# Fitting a nanobody to an anti-sigma factor antagonist

A helix that exposes hydrophobic side chains among acidic ones poses a double problem: a binder must cover the nonpolar surface while leaving each carboxylate either water or a polar partner. The target, an anti-sigma factor antagonist, presents such a helix beside a short, charged loop.

Target sequence: MKYTVEKTEKYVLFQLHEEKLTSITAPDLKTELVTLNAEGFNNIILNMTDVKYADSSGLSSILIGNRVCNNSGGLFVMCNVNDHVMKLLKISQLDTILTLLPTVEEGIDAVFLHEIQGDLEDEESAE

Starting nanobody: QVQLQESGGGLVQAGGSLRLSCAASGRTEGINIMGWYRQAPGKERELVATIGLYGLTYYADSVRGRFTIARDNAKNTVYLQMNSLNPEDTAVYYCNAVEQYRPSSKRYRYWGQGTQVTVSS

The two are predicted to dock like this:
Amino acid sequence: MKYTVEKTEKYVLFQLHEEKLTSITAPDLKTELVTLNAEGFNNIILNMTDVKYADSSGLSSILIGNRVCNNSGGLFVMCNVNDHVMKLLKISQLDTILTLLPTVEEGIDAVFLHEIQGDLEDEESAE
Amino acid sequence: QVQLQESGGGLVQAGGSLRLSCAASGRTEGINIMGWYRQAPGKERELVATIGLYGLTYYADSVRGRFTIARDNAKNTVYLQMNSLNPEDTAVYYCNAVEQYRPSSKRYRYWGQGTQVTVSS
């Protein structure tokens, strides 16, 4: 599976360089997302710029990435999702549970917003 | 240390508009999320709108479609354009900035002193 990973203090930028996210590549993506979360990276931004097609195996890997990030208190963001993959997400009703944003930059902002929303609940009694 | 200077509050008729401004100064390098909160008499402080460094916005349901938040990063200034105001928008509006790039796991929140917005019927 072809990909690039940029690790920062607050998030991982994961760019998938595969045109097809199917049963051939999906197990590798699942493994990488789970491994990153196990290393302590709770916020992952999945950049889908190069992905043209996905199937149910691909969607399963995406859901596992979303689950592990949410379970650790972080955020899983998908960016640059094309129209074909977006239709698949909508048919599967996954667009209602996934964080989908047009750009990586908005994904970065979403990570920071998510962090402060948790902090706001913790700090309301401090005032 | 970050200081927040608010301006633009006042008295307005229902259906009118106001524009709030908040300029941040000091050590602003760690600031990503800025926004506005409000507190009406006898109510808890509530989030109105936020904007990230790259322009992602969030709005409370009560203001969505009526209020617009914008940010000028070169001036470290955030703006709240409030249109179609109604008496329920009457509150003290507080600018907020969040320092999120600190070495510790804690985030520091900075608050303005508040600016009164009063919407008469």

All structures and binding changes here come from a model's assessment of each variant, not from measurement. Numbering is sequential along each chain, rather than by an antibody scheme.

Initially, the binder's CDR2 backbone at positions 53 to 56 hydrogen-bonds to target Asp109. Ile33 in CDR1 rests on target Phe112, Leu113 and Ile116, while Arg107 in CDR3 pairs with target Glu115 and Asp119. Each variant is built on and compared with the template, the best design so far, and its substitutions carry forward only if it replaces that template.

## The CDR2 turn and the target helix

Gly55Phe outperforms the starting design in silico and becomes the template. Glycine and phenylalanine both hydrogen-bond to target Asp109 through the backbone. The ring acquires no steady contact of its own, so the contacts leave the gain unexplained.

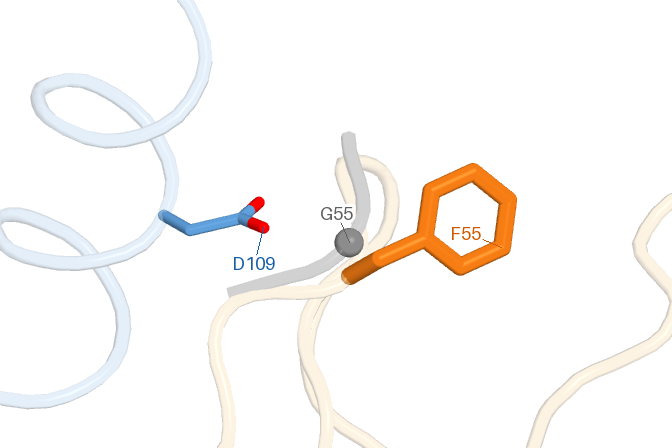
Gly55Phe beside target Asp109, with the old residue in gray, the new side chain in orange and the target in blue. Each close-up shows one of several predicted models, with close polar atoms joined by dashes; the description keeps to bonds found in a majority of the models.

With Gly52Lys, Arg107Tyr and Tyr110Phe, predicted binding is far weaker, and no reliable complex emerges. In the template, binder Gly52 grazes target Asp109 and binder Tyr110 has no steady partner. Lysine may crowd the turn, while tyrosine cannot reproduce the salt bridges from binder Arg107 to target Glu115 and Asp119.

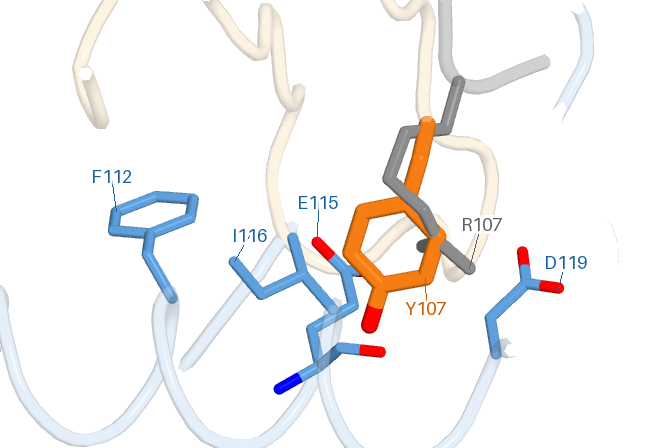
Arg107Tyr overlaid on the template pose, near target Phe112, Glu115, Ile116 and Asp119.

The combination of Ile33Phe, Gly52Met and Tyr54Arg underperforms severely in silico, leaving the binder's placement uncertain. It enlarges two residues facing the helix and removes the ring that lies against target Glu105, Ile108 and Asp109. Crowding is plausible, although no single substitution can be blamed.

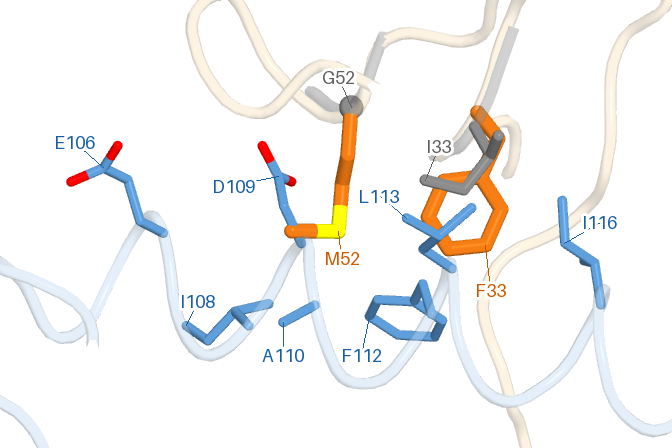
Ile33Phe and Gly52Met overlaid on the template pose, near target Asp109, Phe112, Leu113 and Ile116.

Leu53Glu alone makes predicted binding much weaker. The backbone hydrogen bond to target Asp109 survives, but a new carboxylate now sits near that acid, suggesting repulsion. Binder Ile33 also loses target Leu113, and new CDR3 contacts with target Glu9 and Lys10 do not compensate. A side chain can therefore matter even where the backbone makes the contact.

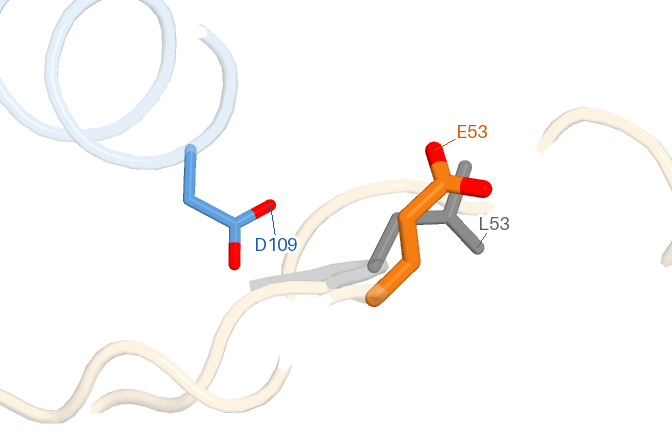
Leu53Glu beside target Asp109.

## CDR3 and the rim of the site

Pairing Asn32Thr in CDR1 with Arg102Pro in CDR3 weakens predicted binding. Threonine keeps asparagine's contact with target Phe112, whereas proline gives up a marginal one with target Glu9. The binder shifts: its Ser105 backbone bonds to target Glu9, but its Ile33 leaves target Leu113, a possible cost in hydrophobic burial.

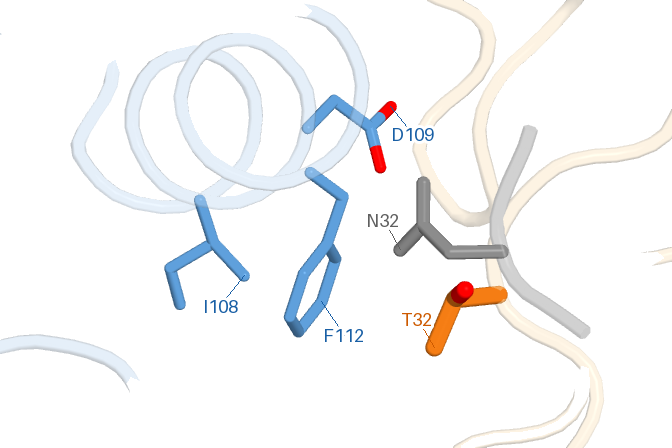
Asn32Thr with target Ile108, Asp109 and Phe112.

A variant carrying Gln100Glu and Pro103Tyr underperforms in silico. Binder Gln100 hydrogen-bonds to target Glu115 and to the backbone of target Phe112. Glutamate forfeits these bonds, gaining a salt bridge to target Lys10 but approaching the like charge of target Glu115. The new tyrosine reaches target Glu6 and Thr8, while binder Ile33 loses target Leu113.

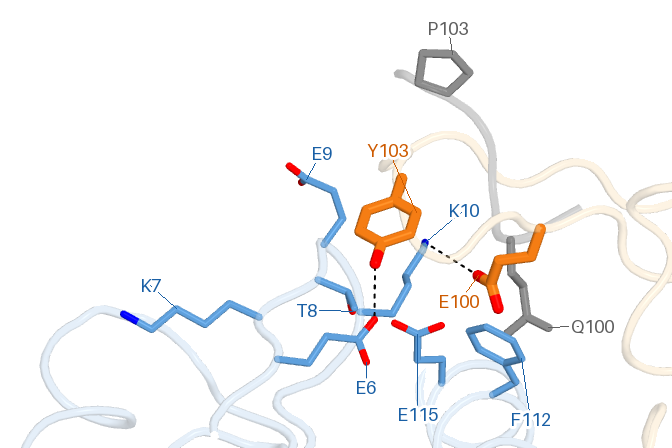
Gln100Glu and Pro103Tyr with target Glu6, Thr8, Lys10, Phe112 and Glu115.

When Gln100Glu is combined with Ser105Pro, predicted binding is weaker. Glutamate makes the same exchange of partners. Position 105, previously unengaged, gains a backbone hydrogen bond to target Lys10, but the pose moves and binder Ile33 again parts from target Leu113.

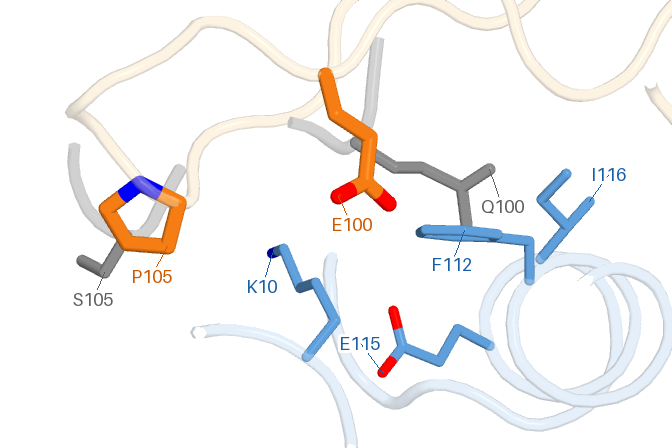
Gln100Glu and Ser105Pro with target Lys10, Phe112, Glu115 and Ile116.

In CDR2, Gly52His, Tyr54Ser and Tyr58Arg together underperform by a wide margin in silico. No dependable pose is available to interpret. Likely costs include added bulk beside target Asp109 and the removal of two rings from the helix, including binder Tyr58 from target Leu113.

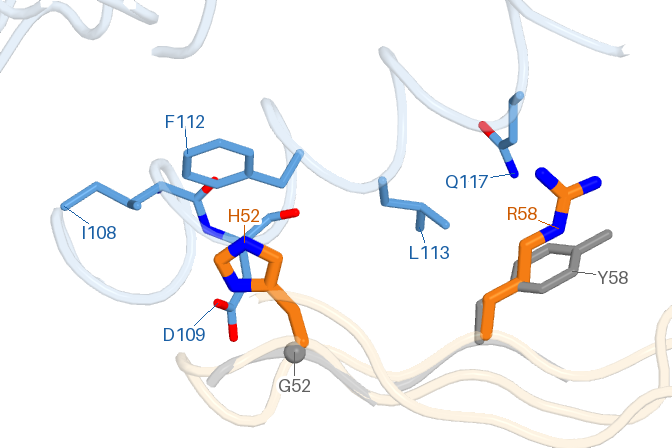
Tyr58Arg and Gly52His overlaid on the template pose, near target Asp109, Leu113 and Gln117.

Pro103Tyr by itself leaves predicted binding essentially unchanged and is not retained. Where proline only brushes target Glu9, tyrosine hydrogen-bonds to target Glu6 and lies against Thr8. In the shifted pose, binder Arg102 engages the same segment, while binder Arg107 loses packing against target Glu115. This neutral result points to Gln100Glu as the liability in their earlier pairing.

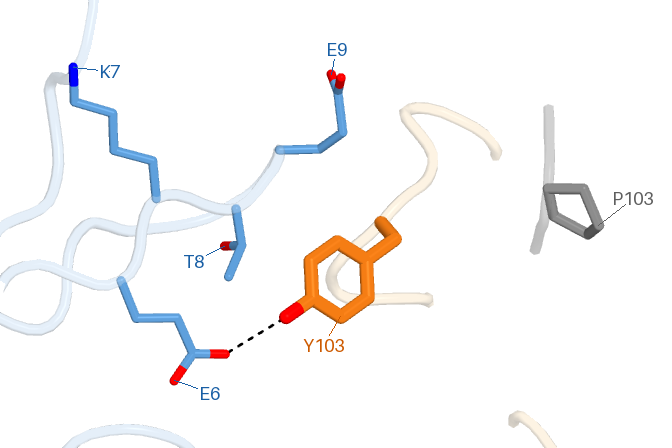
Pro103Tyr near target Glu6 through Glu9, with the old binder overlaid on the new pose.

Combining Gln100Glu with Arg102Pro gives far weaker predicted binding. Proline, like arginine, scarcely reaches target Glu9. It apparently offers nothing to offset glutamate's lost hydrogen bonds and proximity to target Glu115, and binder Ile33 also loses target Leu113.

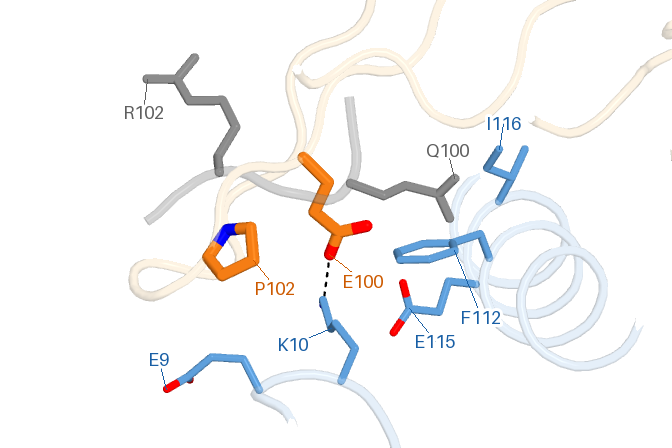
Gln100Glu and Arg102Pro with target Glu9, Lys10, Phe112 and Glu115.

## The helix face around target Asp109 and Phe112

The variant with Gly52Lys, Tyr54His and Gln100Met greatly underperforms in silico and cannot be placed with confidence. Methionine lacks the amide that bonds to target Glu115, and the other substitutions alter the fit around target Asp109. Either region could account for the loss.

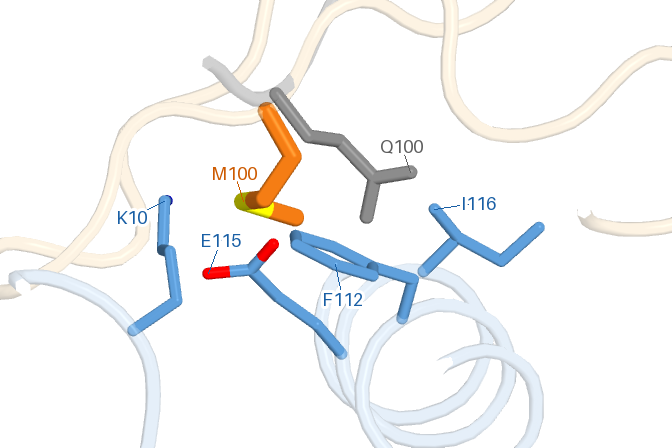
Gln100Met overlaid on the template pose, near target Lys10, Phe112 and Glu115.

For Gly52Lys with Tyr54Leu, predicted binding is much weaker, again without a trustworthy pose. CDR3 is untouched, so changing CDR2 suffices. Although lysine complements the charge of target Asp109, it may not fit where glycine does, and leucine may replace the flat tyrosine ring poorly.

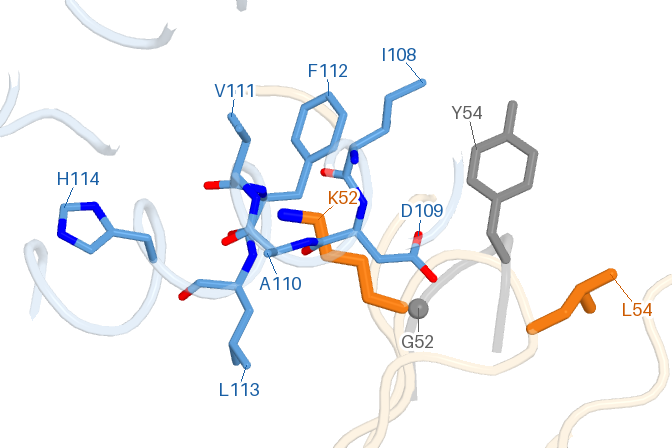
Tyr54Leu and Gly52Lys overlaid on the template pose, along target Ile108 through His114.

Together, Ile33Leu, Tyr101Val and Pro103Thr underperform in silico. Leucine preserves isoleucine's contacts with target Phe112, Leu113 and Ile116, but neither valine nor threonine holds a steady contact. Losing the aromatic packing of binder Tyr101 on target Phe112 may contribute. Binder Leu56 meanwhile replaces binder Tyr58 against target Leu113.

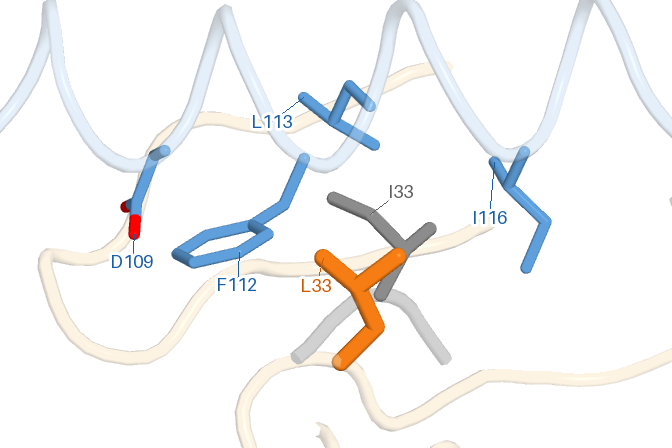
Ile33Leu with target Asp109, Phe112, Leu113 and Ile116.

Gln100Glu accompanied by Lys106Pro sharply weakens predicted binding. Glutamate still touches target Phe112, but has neither glutamine's hydrogen bonds nor a salt bridge to target Lys10. Position 106 has no steady partner before or after, so any effect of proline probably involves loop shape. Binder Arg109 gains a salt bridge to target Asp119, while binder Arg107 loses packing against target Glu115.

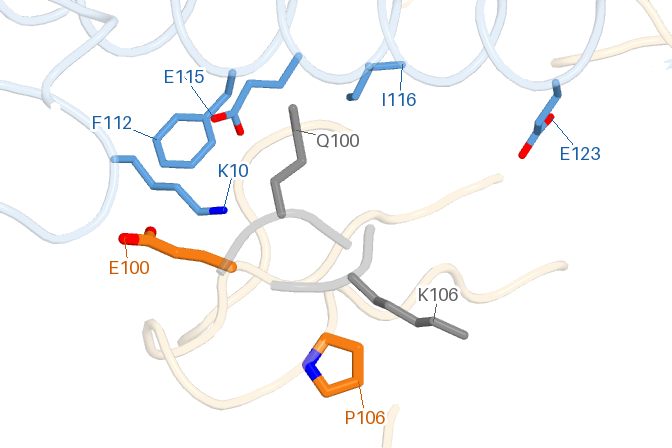
Gln100Glu and Lys106Pro with target Lys10, Phe112, Glu115 and Glu123.

## The target loop and the adjoining helix

With Arg102Pro, Pro103Tyr and Ser105Pro, predicted binding is stronger, and all three enter the template. Whereas arginine only skims target Glu9, binder Pro102 nestles against target Thr8, Tyr11 and Phe112 and forms backbone-to-backbone hydrogen bonds with target Glu9 and Lys10. Binder Tyr103 engages target Glu6 and Thr8, binder Pro105 meets target Glu9, and the binder's Ser104 backbone bonds to target Lys10.

Each substitution has appeared before without a gain, which suggests cooperation. Because proline restricts backbone rotation, the combination may favor a CDR3 shape that matches the target loop.

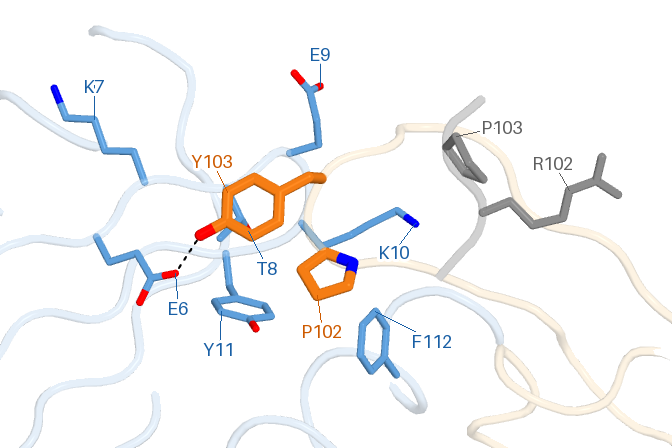
Arg102Pro and Pro103Tyr near target Glu6 through Tyr11 and Phe112, with the old binder overlaid on the new pose.

Ile33Val, Phe55Gly and Tyr58Asn together roughly match the template in silico and are not adopted. Valine keeps isoleucine's hydrophobic partners, and glycine keeps the backbone bond to target Asp109. Binder positions 50 and 58 release target Leu113, which binder Leu56 now covers, and CDR3 sheds some contact with target Lys10 and Phe112. Neither aromatic ring appears essential in this combination.

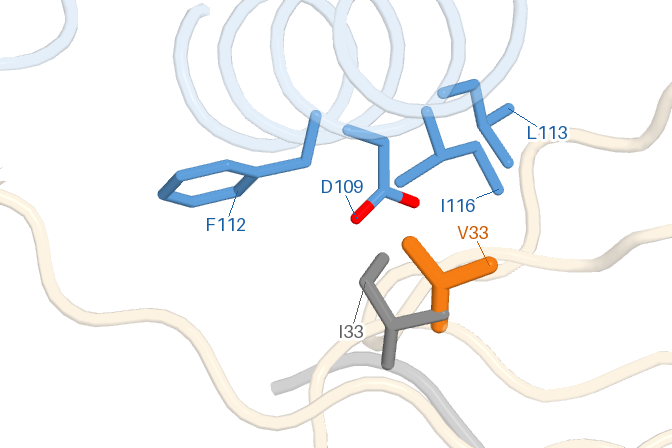
Ile33Val with target Asp109, Phe112, Leu113 and Ile116.

The pair Ile33Val and Gln100Glu outperforms the template in silico and replaces it. Valine retains target Phe112 and Leu113 but releases Ile116. Binder Leu56 takes over target Leu113 from binder Thr50 and Tyr58, and binder Pro102 leaves target Phe112. Glutamate forms a salt bridge with target Lys10, still close to target Glu115.

In the remodelled CDR3, Gln100 already lacks its hydrogen bond to target Glu115, so glutamate may have less to forfeit than before. Its contribution cannot, however, be separated from valine's.

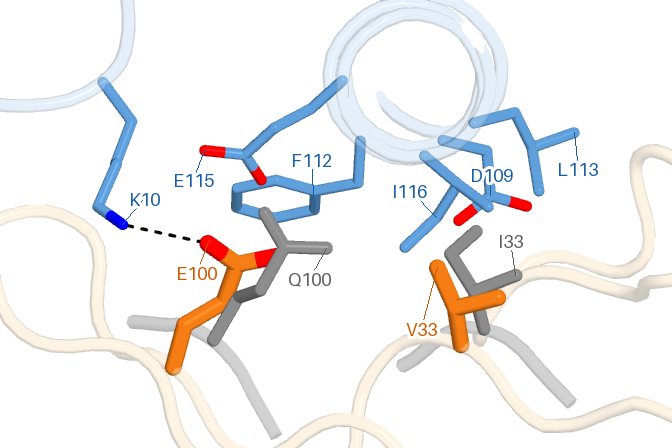
Ile33Val and Gln100Glu with target Lys10, Phe112, Leu113, Glu115 and Ile116.

Introducing Tyr54Glu and Ser104Asp makes predicted binding far weaker, with no convincing pose, so the template stands. Binder Tyr54 lies against target Glu105 and Asp109, and binder Ser104 lightly touches target Glu9 and Lys10. Both new carboxylates would thus be near acids, making repulsion and lost ring packing plausible causes.

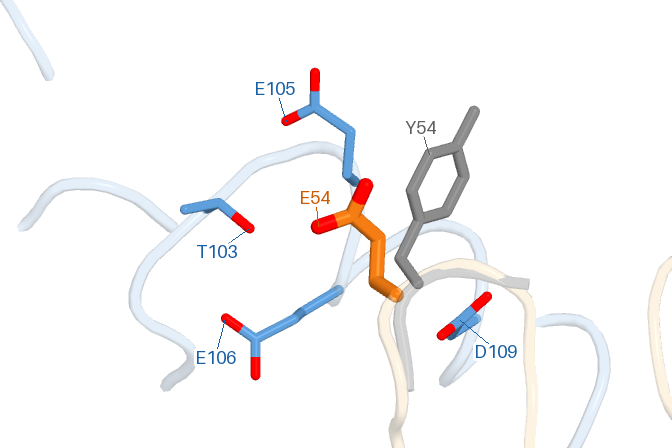
Tyr54Glu overlaid on the template pose, near target Thr103, Glu105, Glu106 and Asp109.

## The whole interface

The best design carries Ile33Val, Gly55Phe, Gln100Glu, Arg102Pro, Pro103Tyr and Ser105Pro. Its predicted binding is far stronger than that of the starting nanobody, and its interface is modelled with confidence.

Final sequence: QVQLQESGGGLVQAGGSLRLSCAASGRTEGINVMGWYRQAPGKERELVATIGLYFLTYYADSVRGRFTIARDNAKNTVYLQMNSLNPEDTAVYYCNAVEEYPYSPKRYRYWGQGTQVTVSS

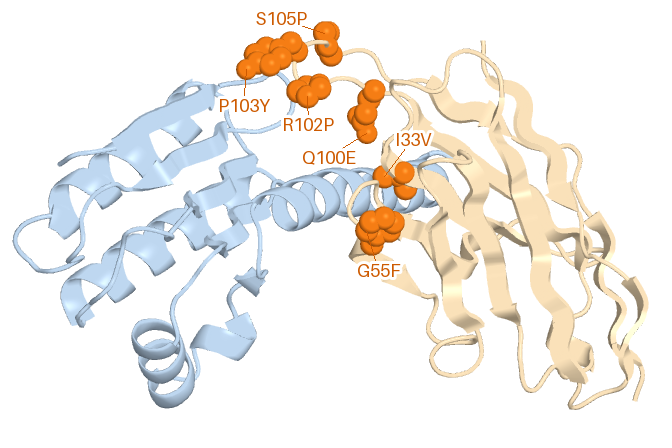
The final complex, with the target in pale blue, the binder in pale orange and side chains that differ from the start as orange spheres.

The predictions favor a CDR2 turn whose backbone at positions 53 to 56 bonds to target Asp109, with glycine at 52, leucine at 53 and tyrosine at 54. Phenylalanine at 55 helps in the starting context. Along the helix, they favor nonpolar cover: binder Val33, Leu56 and Val98 across target Phe112, Leu113 and Ile116, and framework Tyr37 and Leu47 against target Leu120.

In CDR3, they favor Pro102, Tyr103 and Pro105 as a set against target residues 6 to 11, with binder Arg107 and Arg109 supplying positive charge to the acidic end of the helix. Glutamate at 100, facing target Lys10, is favored only alongside that remodelled loop and binder Val33.

The predictions argue against an acid at binder position 53, and against glutamate at 100 in the earlier loop. Bulk at 52 and replacement of Tyr54 are also best avoided, although those changes appear only in combinations and their individual costs remain uncertain.